The target is mL67, a protein of the large ribosomal subunit, here from Mucorales; the sequence may cover only one domain of it.

Target sequence: MSTHSIYLFRHIQSNQVLVSTRQILKNKVLEQLQHAGRPVRLRRDLWRPVVALTGFDSENSAQAVSDALLHRSKARQLEFATKQEHLARPKRLRQVDENDLLEKSVTSLREALEAVSPKYIKDGAKLTALWEQSRFIDLKGDAEWPAFLEHGELALKNNRFVSAESS

The binder is an 83-residue helical miniprotein. The first baseline is this design:

Starting binder sequence: NYYEEMDYLYDAFGMDEIEEEIDEEDAYSDREGELMLRYLDRRRREARRDPRFSRRQKRMINRLFDVAVEQVEAMMEEGRRNQ

Computed backbone of the complex, before any changes:
């Protein structure tokens, strides 16, 4: 039985987050970022794993979670770009909100899993989140992780995922 | 700072051109991957001999090649899955 995965990567300087269904990043993934905040080129040395979410039993279920994450990310970026109340804040406060992207992305992962699970995650299914750092697990916000999600440590060789099944 | 220096070294050695060659394909056969790994090893040795860079800077460039090697290895793994 084949299994499917999604992967989150963070930019080590900006904490921008990219979502991929592959273990590797390609330049096209930068289209997930609004033009104003988009790096000129993909620098693989500047993107580190956050989490590998594994164990999806279909490509459709992995894609549904990925789409939910991307939709939430786009909405969040649009809100900051257009919200007059945000633009009226002192620059320092705006930067704090904009730079807290990693926590918002991990919270969004939990929320996306909750939203997608009734249709795409069967009863009794188990997914595994393999975290690059255990501290990221706590960035889920005020609710608990879904019961179907198990957590483990991601094995890395340098900056790359090594064998999605090992932890 | 470290990241500004890494940006300089990345550009000075032409790492963007090397990574573009890696990215031309979505996946590698074992043969394609072996050829690309040999190419990266040759370019890594060129960096080691380059008098423009200090010993510390050469170690920083070496880390860029470690990342590139991992990318090629991941593309080879993807190629095996597609077979």
């Amino acid at each position: 039985m084949s299994t499917h995965s999604i992967y989150l990567f963070r930019h080590i300087q900006s904490n921008q987050v990219l979502v991929s269904t592959r273990q590797i990043l390609k330049n096209k993934v930068l289209e997930q970022l609004q033009h104003a905040g988009r790096p000129v080129r993909l620098r693989r040395d500047l993107w580190r794993p956050v989490v590998a979410l594994t164990g999806f039993d279909s490509e459709n279920s992995a894609q549904a979670v990925s789409d939910a994450l991307l939709h939430r990310s786009k909405a969040r970026q649009l809100e900051f770009a257009t919200k007059q109340e945000h633009l009226a804040r002192p620059k320092r406060l705006r930067q704090v909100d904009e730079n807290d992207l990693l926590e918002k992305s991990v919270t969004s992962l939990r929320e996306a899993l909750e939203a997608v699970s009734p249709k795409y995650i069967k009863d009794g299914a188990k997914l595994t989140a393999l975290w690059e750092q255990s501290r990221f697990i706590d960035l889920k916000g005020d609710a608990e992780w879904p019961a179907f999600l198990e957590h483990g440590e991601l094995a890395l060789k340098n900056n790359r995922f090594v064998s999605a099944e090992s932890s | 700072n470290y990241y500004e220096e890494m940006d300089y070294l990345y550009d000075a050695f032409g790492m963007d051109e090397i990574e573009e060659e890696i990215d031309e394909e979505d996946a590698y056969s074992d043969r394609e991957g072996e050829l690309m790994l040999r190419y990266l090893d040759r370019r890594r040795r060129e960096a080691r001999r380059d008098p423009r860079f200090s010993r510390r800077q050469k170690r920083m460039i070496n880390r860029l090649f470690d990342v590139a090697v991992e990318q090629v290895e991941a593309m080879m793994e993807e190629g095996r899955r597609n077979q």

Every structure and every binding effect described here is a computational prediction, not a measurement.

The target site is strongly basic. It combines a short helical stretch (R44, D45, L46) with loops that supply R22, K26, R41, R43, K157 and R160, alongside I12, Q13, I24, N158 and N159. The starting binder meets it with many acids. On its helix 1, D7 pairs with R43 and D11 with R41, while Y3 covers I12, Q13 and L46, and Y10 lies against R41 and R43. On helix 2, E19 and D23 reach R44, and D23 also pairs with K26. In the loop that follows, D26 pairs with R22. Helix 4 adds L64 and V67 near D45, Q71 against I24 and R44, E70 at R160 and E78 at R22.

Trial 1: D7W, A74F, E78D

Three mutations enter together: D7W on helix 1, and A74F and E78D on helix 4. Predicted affinity is far lower, and the baseline stays. In the baseline, D7 and E78 form salt bridges with the target's R43 and R22, while A74 only grazes I24. The variant has no reliable modelled pose, so its new contacts cannot be read. Replacing D7 with neutral tryptophan removes a charge partner for R43, which probably hurts, but the three effects cannot be separated.

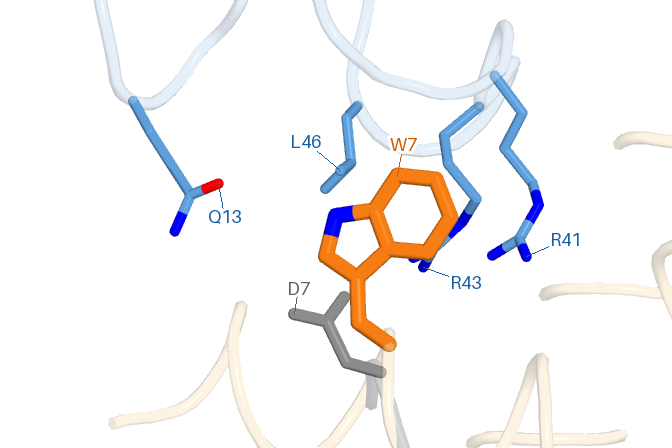
D7W modelled onto the earlier design's pose, near target residues Q13, R41, R43 and L46, with the old side chain gray, the new one orange and the target blue. Throughout, dashed lines are the polar contacts of just the one model drawn; some don't hold up in repeat predictions, and the text doesn't count them.

Trial 2: E77D

E77D shortens an acid on helix 4. Predicted affinity is about the same, so the baseline is kept. E77 makes only a slight contact with the target's Q23; D77 forms a salt bridge with R160. At the same time, the binder's E70 loses its own contacts with R160, including a hydrogen bond to that residue's backbone. One acid seems to replace another at the same arginine, which would fit the lack of change.

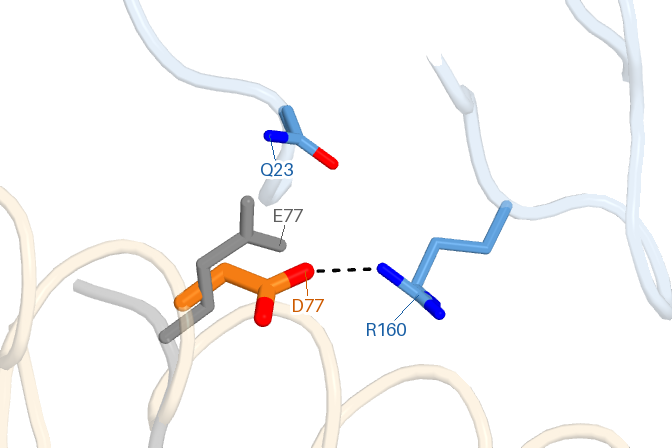
E77D beside target residues Q23 and R160.

Trial 3: L64F

On helix 4, L64F exchanges a branched aliphatic side chain for a larger aromatic one. Predicted affinity is lower, and the baseline is unchanged. L64 packs against the target's D45, but with F64 the model no longer settles on a dependable pose. The bulkier ring may not fit the space that leucine fills.

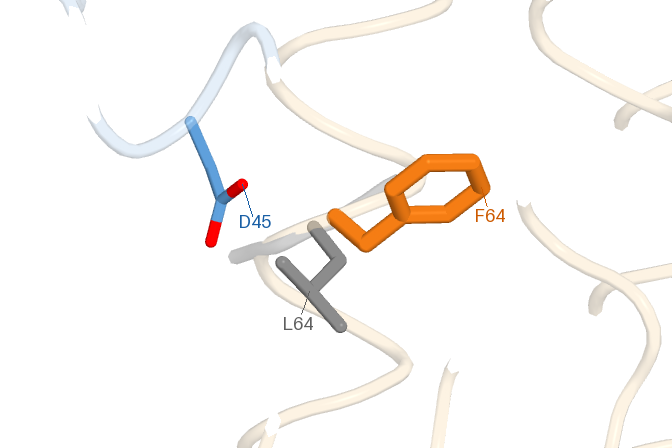
L64F beside target residue D45.

Trial 4: D66E

D66E lengthens an acid on helix 4 while keeping its charge. Predicted affinity is unchanged, and the baseline stays. Neither D66 nor E66 holds a steady contact with the target. Nearby, E77 gains a salt bridge with R160 as E70 gives up its contacts there. This is the same exchange seen with E77D, again with no net predicted effect.

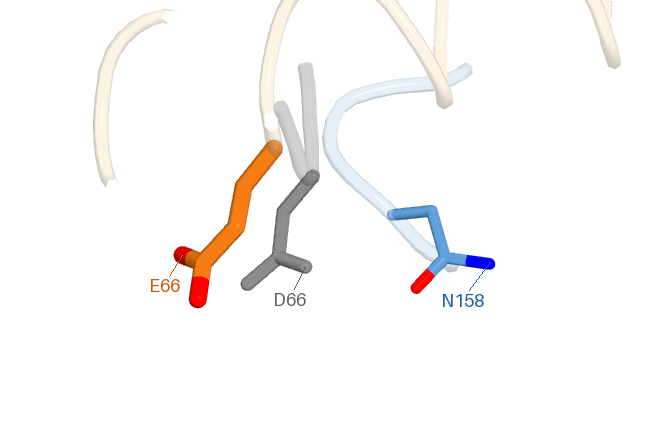
D66E near target residue N158.

Trial 5: V67A, E70S, R81N

All three mutations are on helix 4: V67A, E70S and R81N. Together they leave predicted affinity about the same, so they are not carried forward. A67 still packs on the target's R44 and D45, as V67 does. S70 trades E70's contacts with R160 for N158, though its backbone still hydrogen-bonds to R160. E77 now pairs with R160 and hydrogen-bonds to Q23. Position 81 has no steady target contact in either form. The new contacts by E77 may make up for the acid lost at position 70.

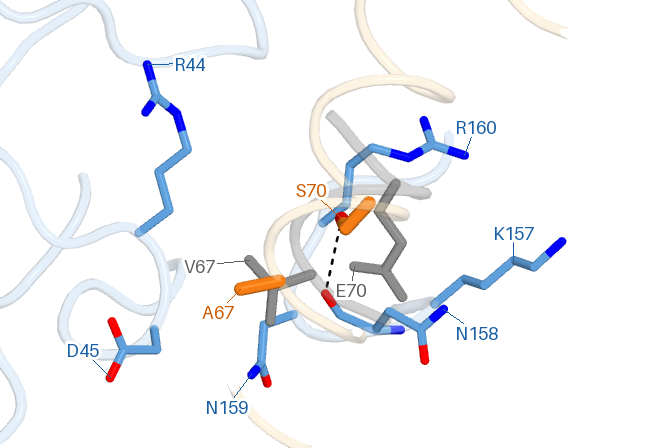
E70S and V67A near target residues R44, D45, K157, N158, N159 and R160.

Trial 6: E32Q, E70D

E32Q neutralizes an acid on helix 3, and E70D shortens one on helix 4. Predicted affinity is higher, and the pair becomes the new baseline. Position 32 has no steady target contact before or after. E70 hydrogen-bonds to the backbone of R160 and packs on that residue; D70 packs on both N158 and R160. The shorter acid may sit more comfortably between them, but the gain belongs to the pair, since neither mutation is tested alone.

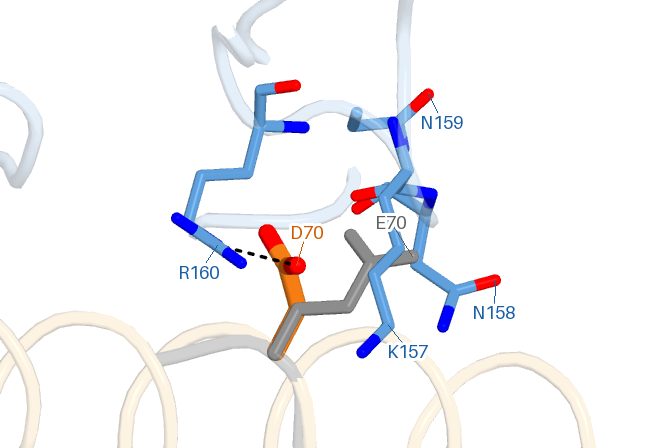
E70D near target residues K157, N158, N159 and R160.

Trial 7: Y10R, E25W, D26Y

Y10R changes helix 1, while E25W and D26Y change the loop after helix 2. Predicted affinity is far lower, and the baseline holds. Y10 packs on the target's R41 and R43, E25 hydrogen-bonds to K26 through its backbone, and D26 pairs with R22. None of these contacts can be confirmed in the variant, whose pose is unreliable. Y10R puts positive charge beside two arginines, and the loop loses two acids in a basic site, so repulsion and lost attraction probably both contribute.

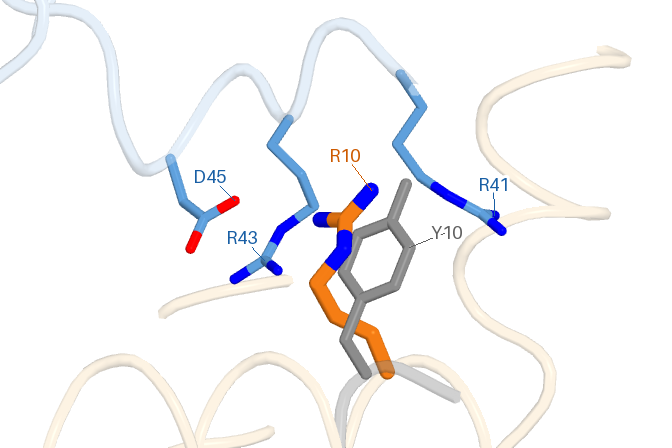
Y10R modelled onto the earlier design's pose, near target residues R41, R43 and D45.

Trial 8: Y3S, D7E

Both mutations are on helix 1: Y3S removes an aromatic ring, and D7E lengthens an acid. Predicted affinity is far lower, and the baseline does not change. Y3 packs on the target's I12, Q13 and L46, whereas S3 only brushes R43. E7 keeps the salt bridge with R43 and adds one with R41. Since the charge pairing survives, the loss of tyrosine's broad surface is the likelier cause, though the two changes are not separated.

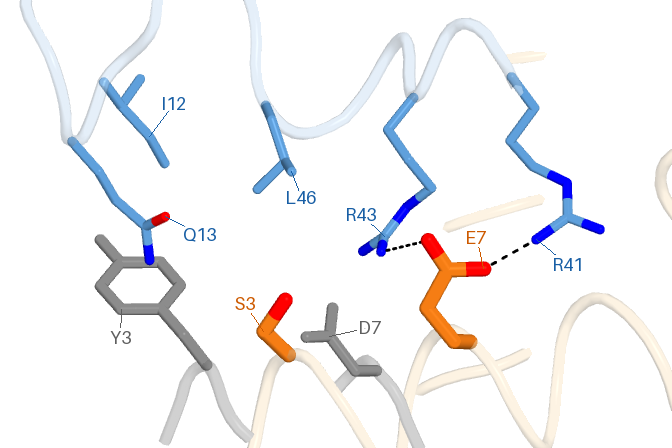
Y3S and D7E near target residues I12, Q13, R41, R43 and L46.

Trial 9: V67F, D70E

On helix 4, V67F enlarges a hydrophobic side chain and D70E restores the original glutamate. Predicted affinity is about the same, and the baseline stays. F67 keeps V67's packing on the target's R44 and D45 and extends to N159. E70 packs on N158, N159 and R160 and hydrogen-bonds to the backbones of N159 and R160. These added contacts bring no predicted gain, and the contacts alone do not say why.

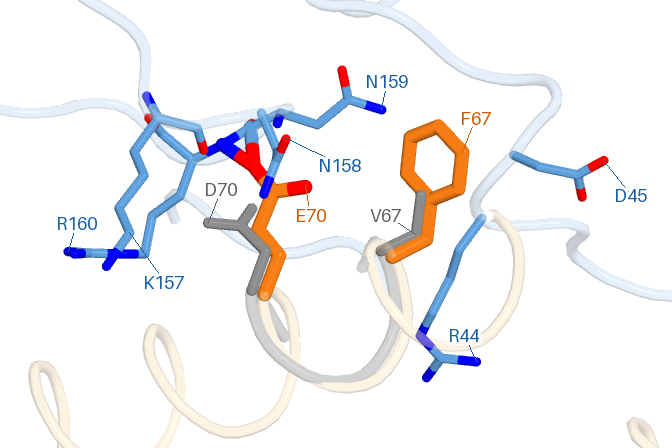
D70E and V67F near target residues R44, D45, K157, N158, N159 and R160.

Trial 10: R63Y

R63Y replaces a positive side chain on helix 4 with an aromatic one. Predicted affinity is higher, and Y63 joins the baseline. R63 has no steady target contact, and Y63 makes only light contact with D45 and R48. With so little new contact, part of the benefit may come from removing a positive charge near a basic surface. As the only mutation in this trial, R63Y can be credited with the predicted gain.

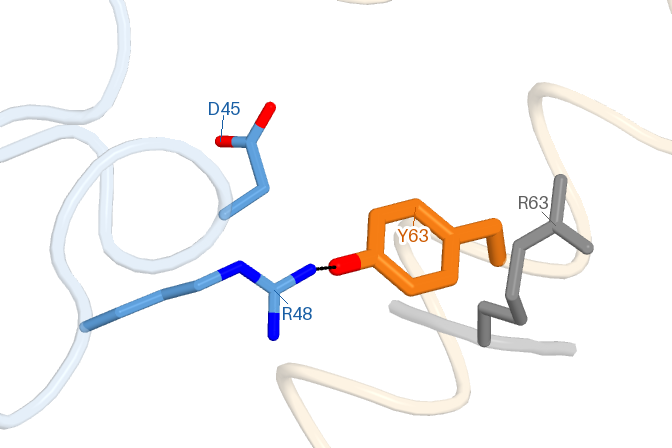
R63Y near target residues D45 and R48.

Trial 11: E19N, E21R, L35A

E19N and E21R alter helix 2, and L35A trims a side chain on helix 3. Predicted affinity is higher, and all three mutations enter the baseline. By this stage, E19 only lightly touches the target's L42 and R44, and N19 keeps a slight contact with R44. Positions 21 and 35 have no steady target contact before or after. The contacts do not explain the gain, nor can it be assigned to any one of the three.

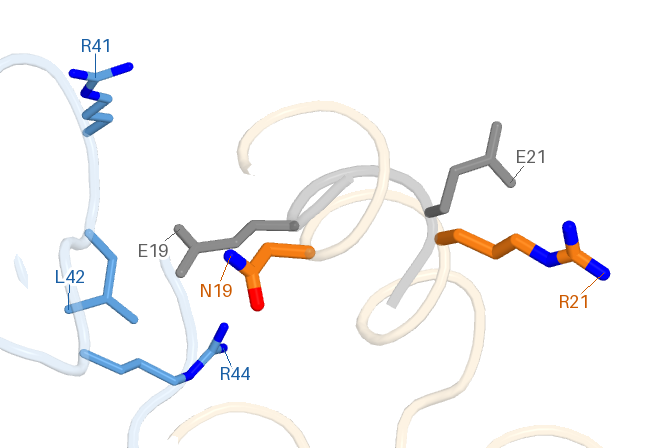
E19N and E21R near target residues R41, L42 and R44.

Trial 12: M75D, E78W

Two helix 4 positions change: M75D introduces an acid, and E78W replaces one with a large aromatic. Predicted affinity is far lower, so the baseline remains. M75 lightly touches the target's I24 and K26, while E78 packs on R22 and I24 and pairs with R22. The variant has no trustworthy pose. Losing the negative charge opposite R22 is a plausible cause, but M75D may contribute too.

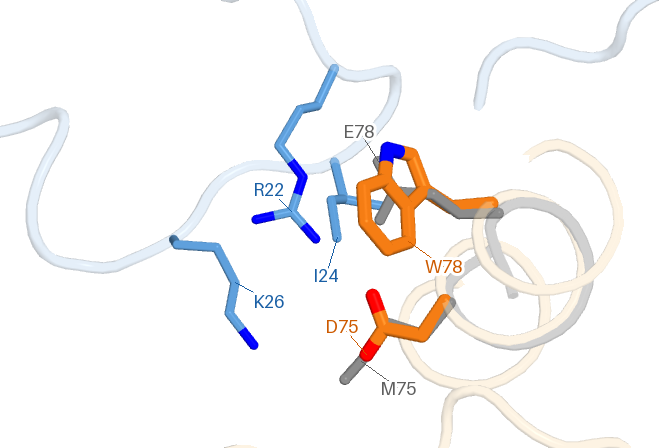
M75D and E78W modelled onto the earlier design's pose, near target residues R22, I24 and K26.

Trial 13: Y3W, D23N, Q71R

Y3W enlarges an aromatic on helix 1, D23N neutralizes an acid on helix 2, and Q71R adds positive charge on helix 4. Predicted affinity is far lower, and the baseline stands. Y3 covers I12, Q13 and L46; D23 pairs with K26 and R44; Q71 packs on I24 and R44 and hydrogen-bonds to R44 and the backbone of L25. No dependable pose shows what replaces them. Both D23N and Q71R make the binder less negative beside the target's R44, a likely penalty, but Y3W cannot be judged separately.

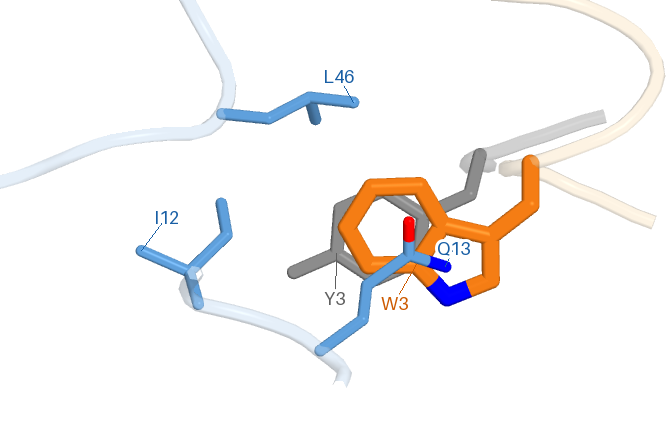
Y3W modelled onto the earlier design's pose, near target residues I12, Q13 and L46.

Trial 14: V67Y, A74W

V67Y and A74W both place large aromatics on helix 4. Predicted affinity is far lower, and neither is kept. Y67 retains V67's packing on the target's R44 and D45 and adds hydrogen bonds to the backbones of R44 and W47. A74 packs on R160, whereas W74 reaches Y7, F9, Q23, P49, L154 and L156. The binder shifts on the target, and Y10 and D16 lose their packing on R41, as D23 loses its salt bridge with K26. The added bulk probably forces this shift, at the expense of contacts elsewhere.

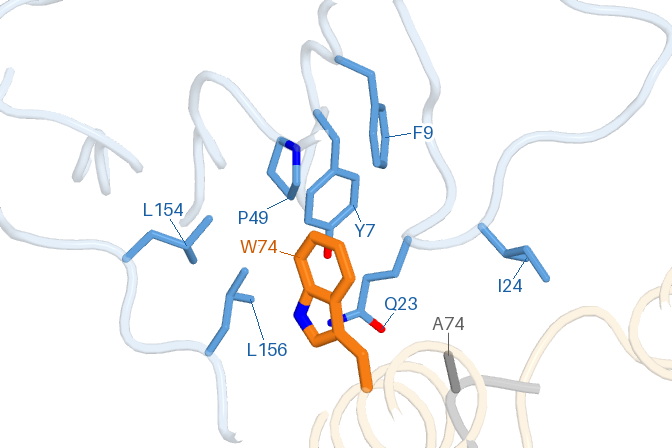
A74W near target residues Y7, F9, Q23, I24, P49, L154 and L156.

Trial 15: D16N, D26A

D16N on helix 2 and D26A in the following loop each remove a negative charge. Predicted affinity is lower, and the baseline is retained. D16 packs on and pairs with the target's R41, but N16 barely meets it. D26 pairs with R22 and also hydrogen-bonds to it through its backbone; A26 holds no steady contact. Y63's hydrogen bond to N159 and E73's salt bridge with R160 disappear as well. Loss of two charge pairs with arginines likely explains much of the drop.

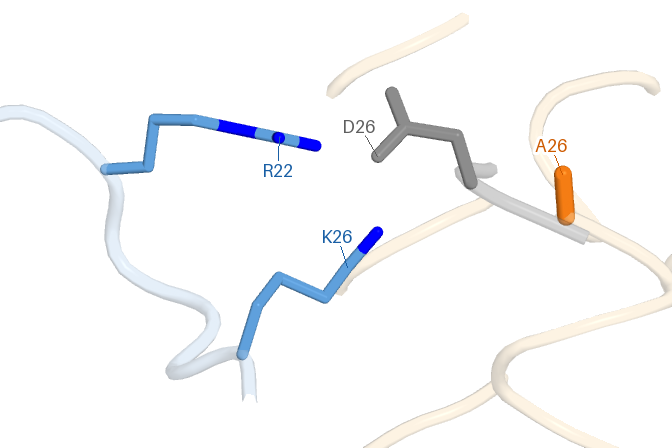
D26A near target residues R22 and K26.

Trial 16: Y10L

Y10L replaces an aromatic on helix 1 with an aliphatic side chain. Predicted affinity is far lower, and the baseline is unchanged. L10 still packs on the target's R41 and R43, and D7 even gains a salt bridge with R41. However, Y3 loses its packing on I12, D23 its salt bridge with K26, and Y63 its hydrogen bond to N159. Tyrosine's aromatic ring probably suits the two arginines better than leucine does, though the contacts do not fully account for so large a drop.

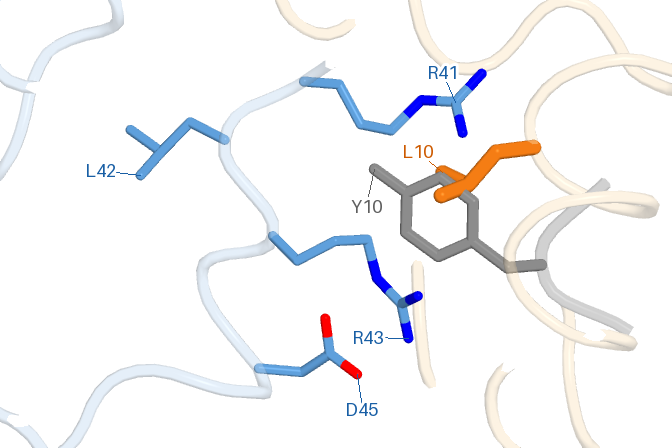
Y10L near target residues R41, L42, R43 and D45.

The final design

The best design is the baseline reached in trial 11. It carries E19N, E21R, E32Q, L35A, R63Y and E70D, and its predicted affinity is far higher than that of the starting binder.

Final binder sequence: NYYEEMDYLYDAFGMDEINERIDEEDAYSDRQGEAMLRYLDRRRREARRDPRFSRRQKRMINYLFDVAVDQVEAMMEEGRRNQ

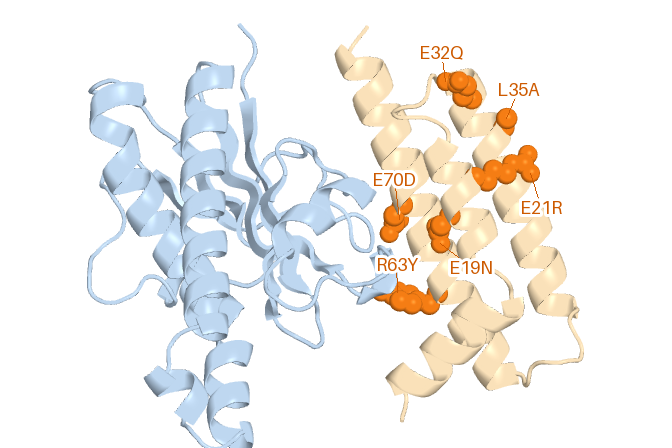
The whole final complex, with the target pale blue, the binder pale orange and the side chains that differ from the start shown as orange spheres.

What this target wants from a binder

The predictions favor a negatively charged binder with a few well-placed aromatic and aliphatic side chains. In the final model, D7, D11 and D16 face R43 and R41, D23 faces K26 and R44, D26 and E78 face R22, and E73 and E77 face the K157 and R160 end. It is sensible to keep acids at 7, 16, 23, 26 and 78, since trials that neutralize them score lower, although always alongside other mutations. D11 and E73 are never mutated, so their value is inferred from contacts alone.

Y10 has the clearest case for an aromatic: leucine alone costs much predicted affinity. Y3 also appears worth keeping, but its replacements are never tested alone. L64 favors leucine over phenylalanine, and tyrosine at 63 is a predicted improvement by itself.

Some positions are more forgiving. Position 77 accepts either acid, and 67 tolerates alanine or phenylalanine in the combinations tried. Position 70 works as glutamate, aspartate or serine, with aspartate part of the best design. At 71, glutamine makes several contacts, and the one trial that replaces it with arginine fares badly.

What to avoid is added positive charge facing the arginines, lost acids opposite them, and large aromatics at 74, where both trials fare far worse in combination. More contacts are no guarantee either: several variants gain them without any gain in predicted affinity.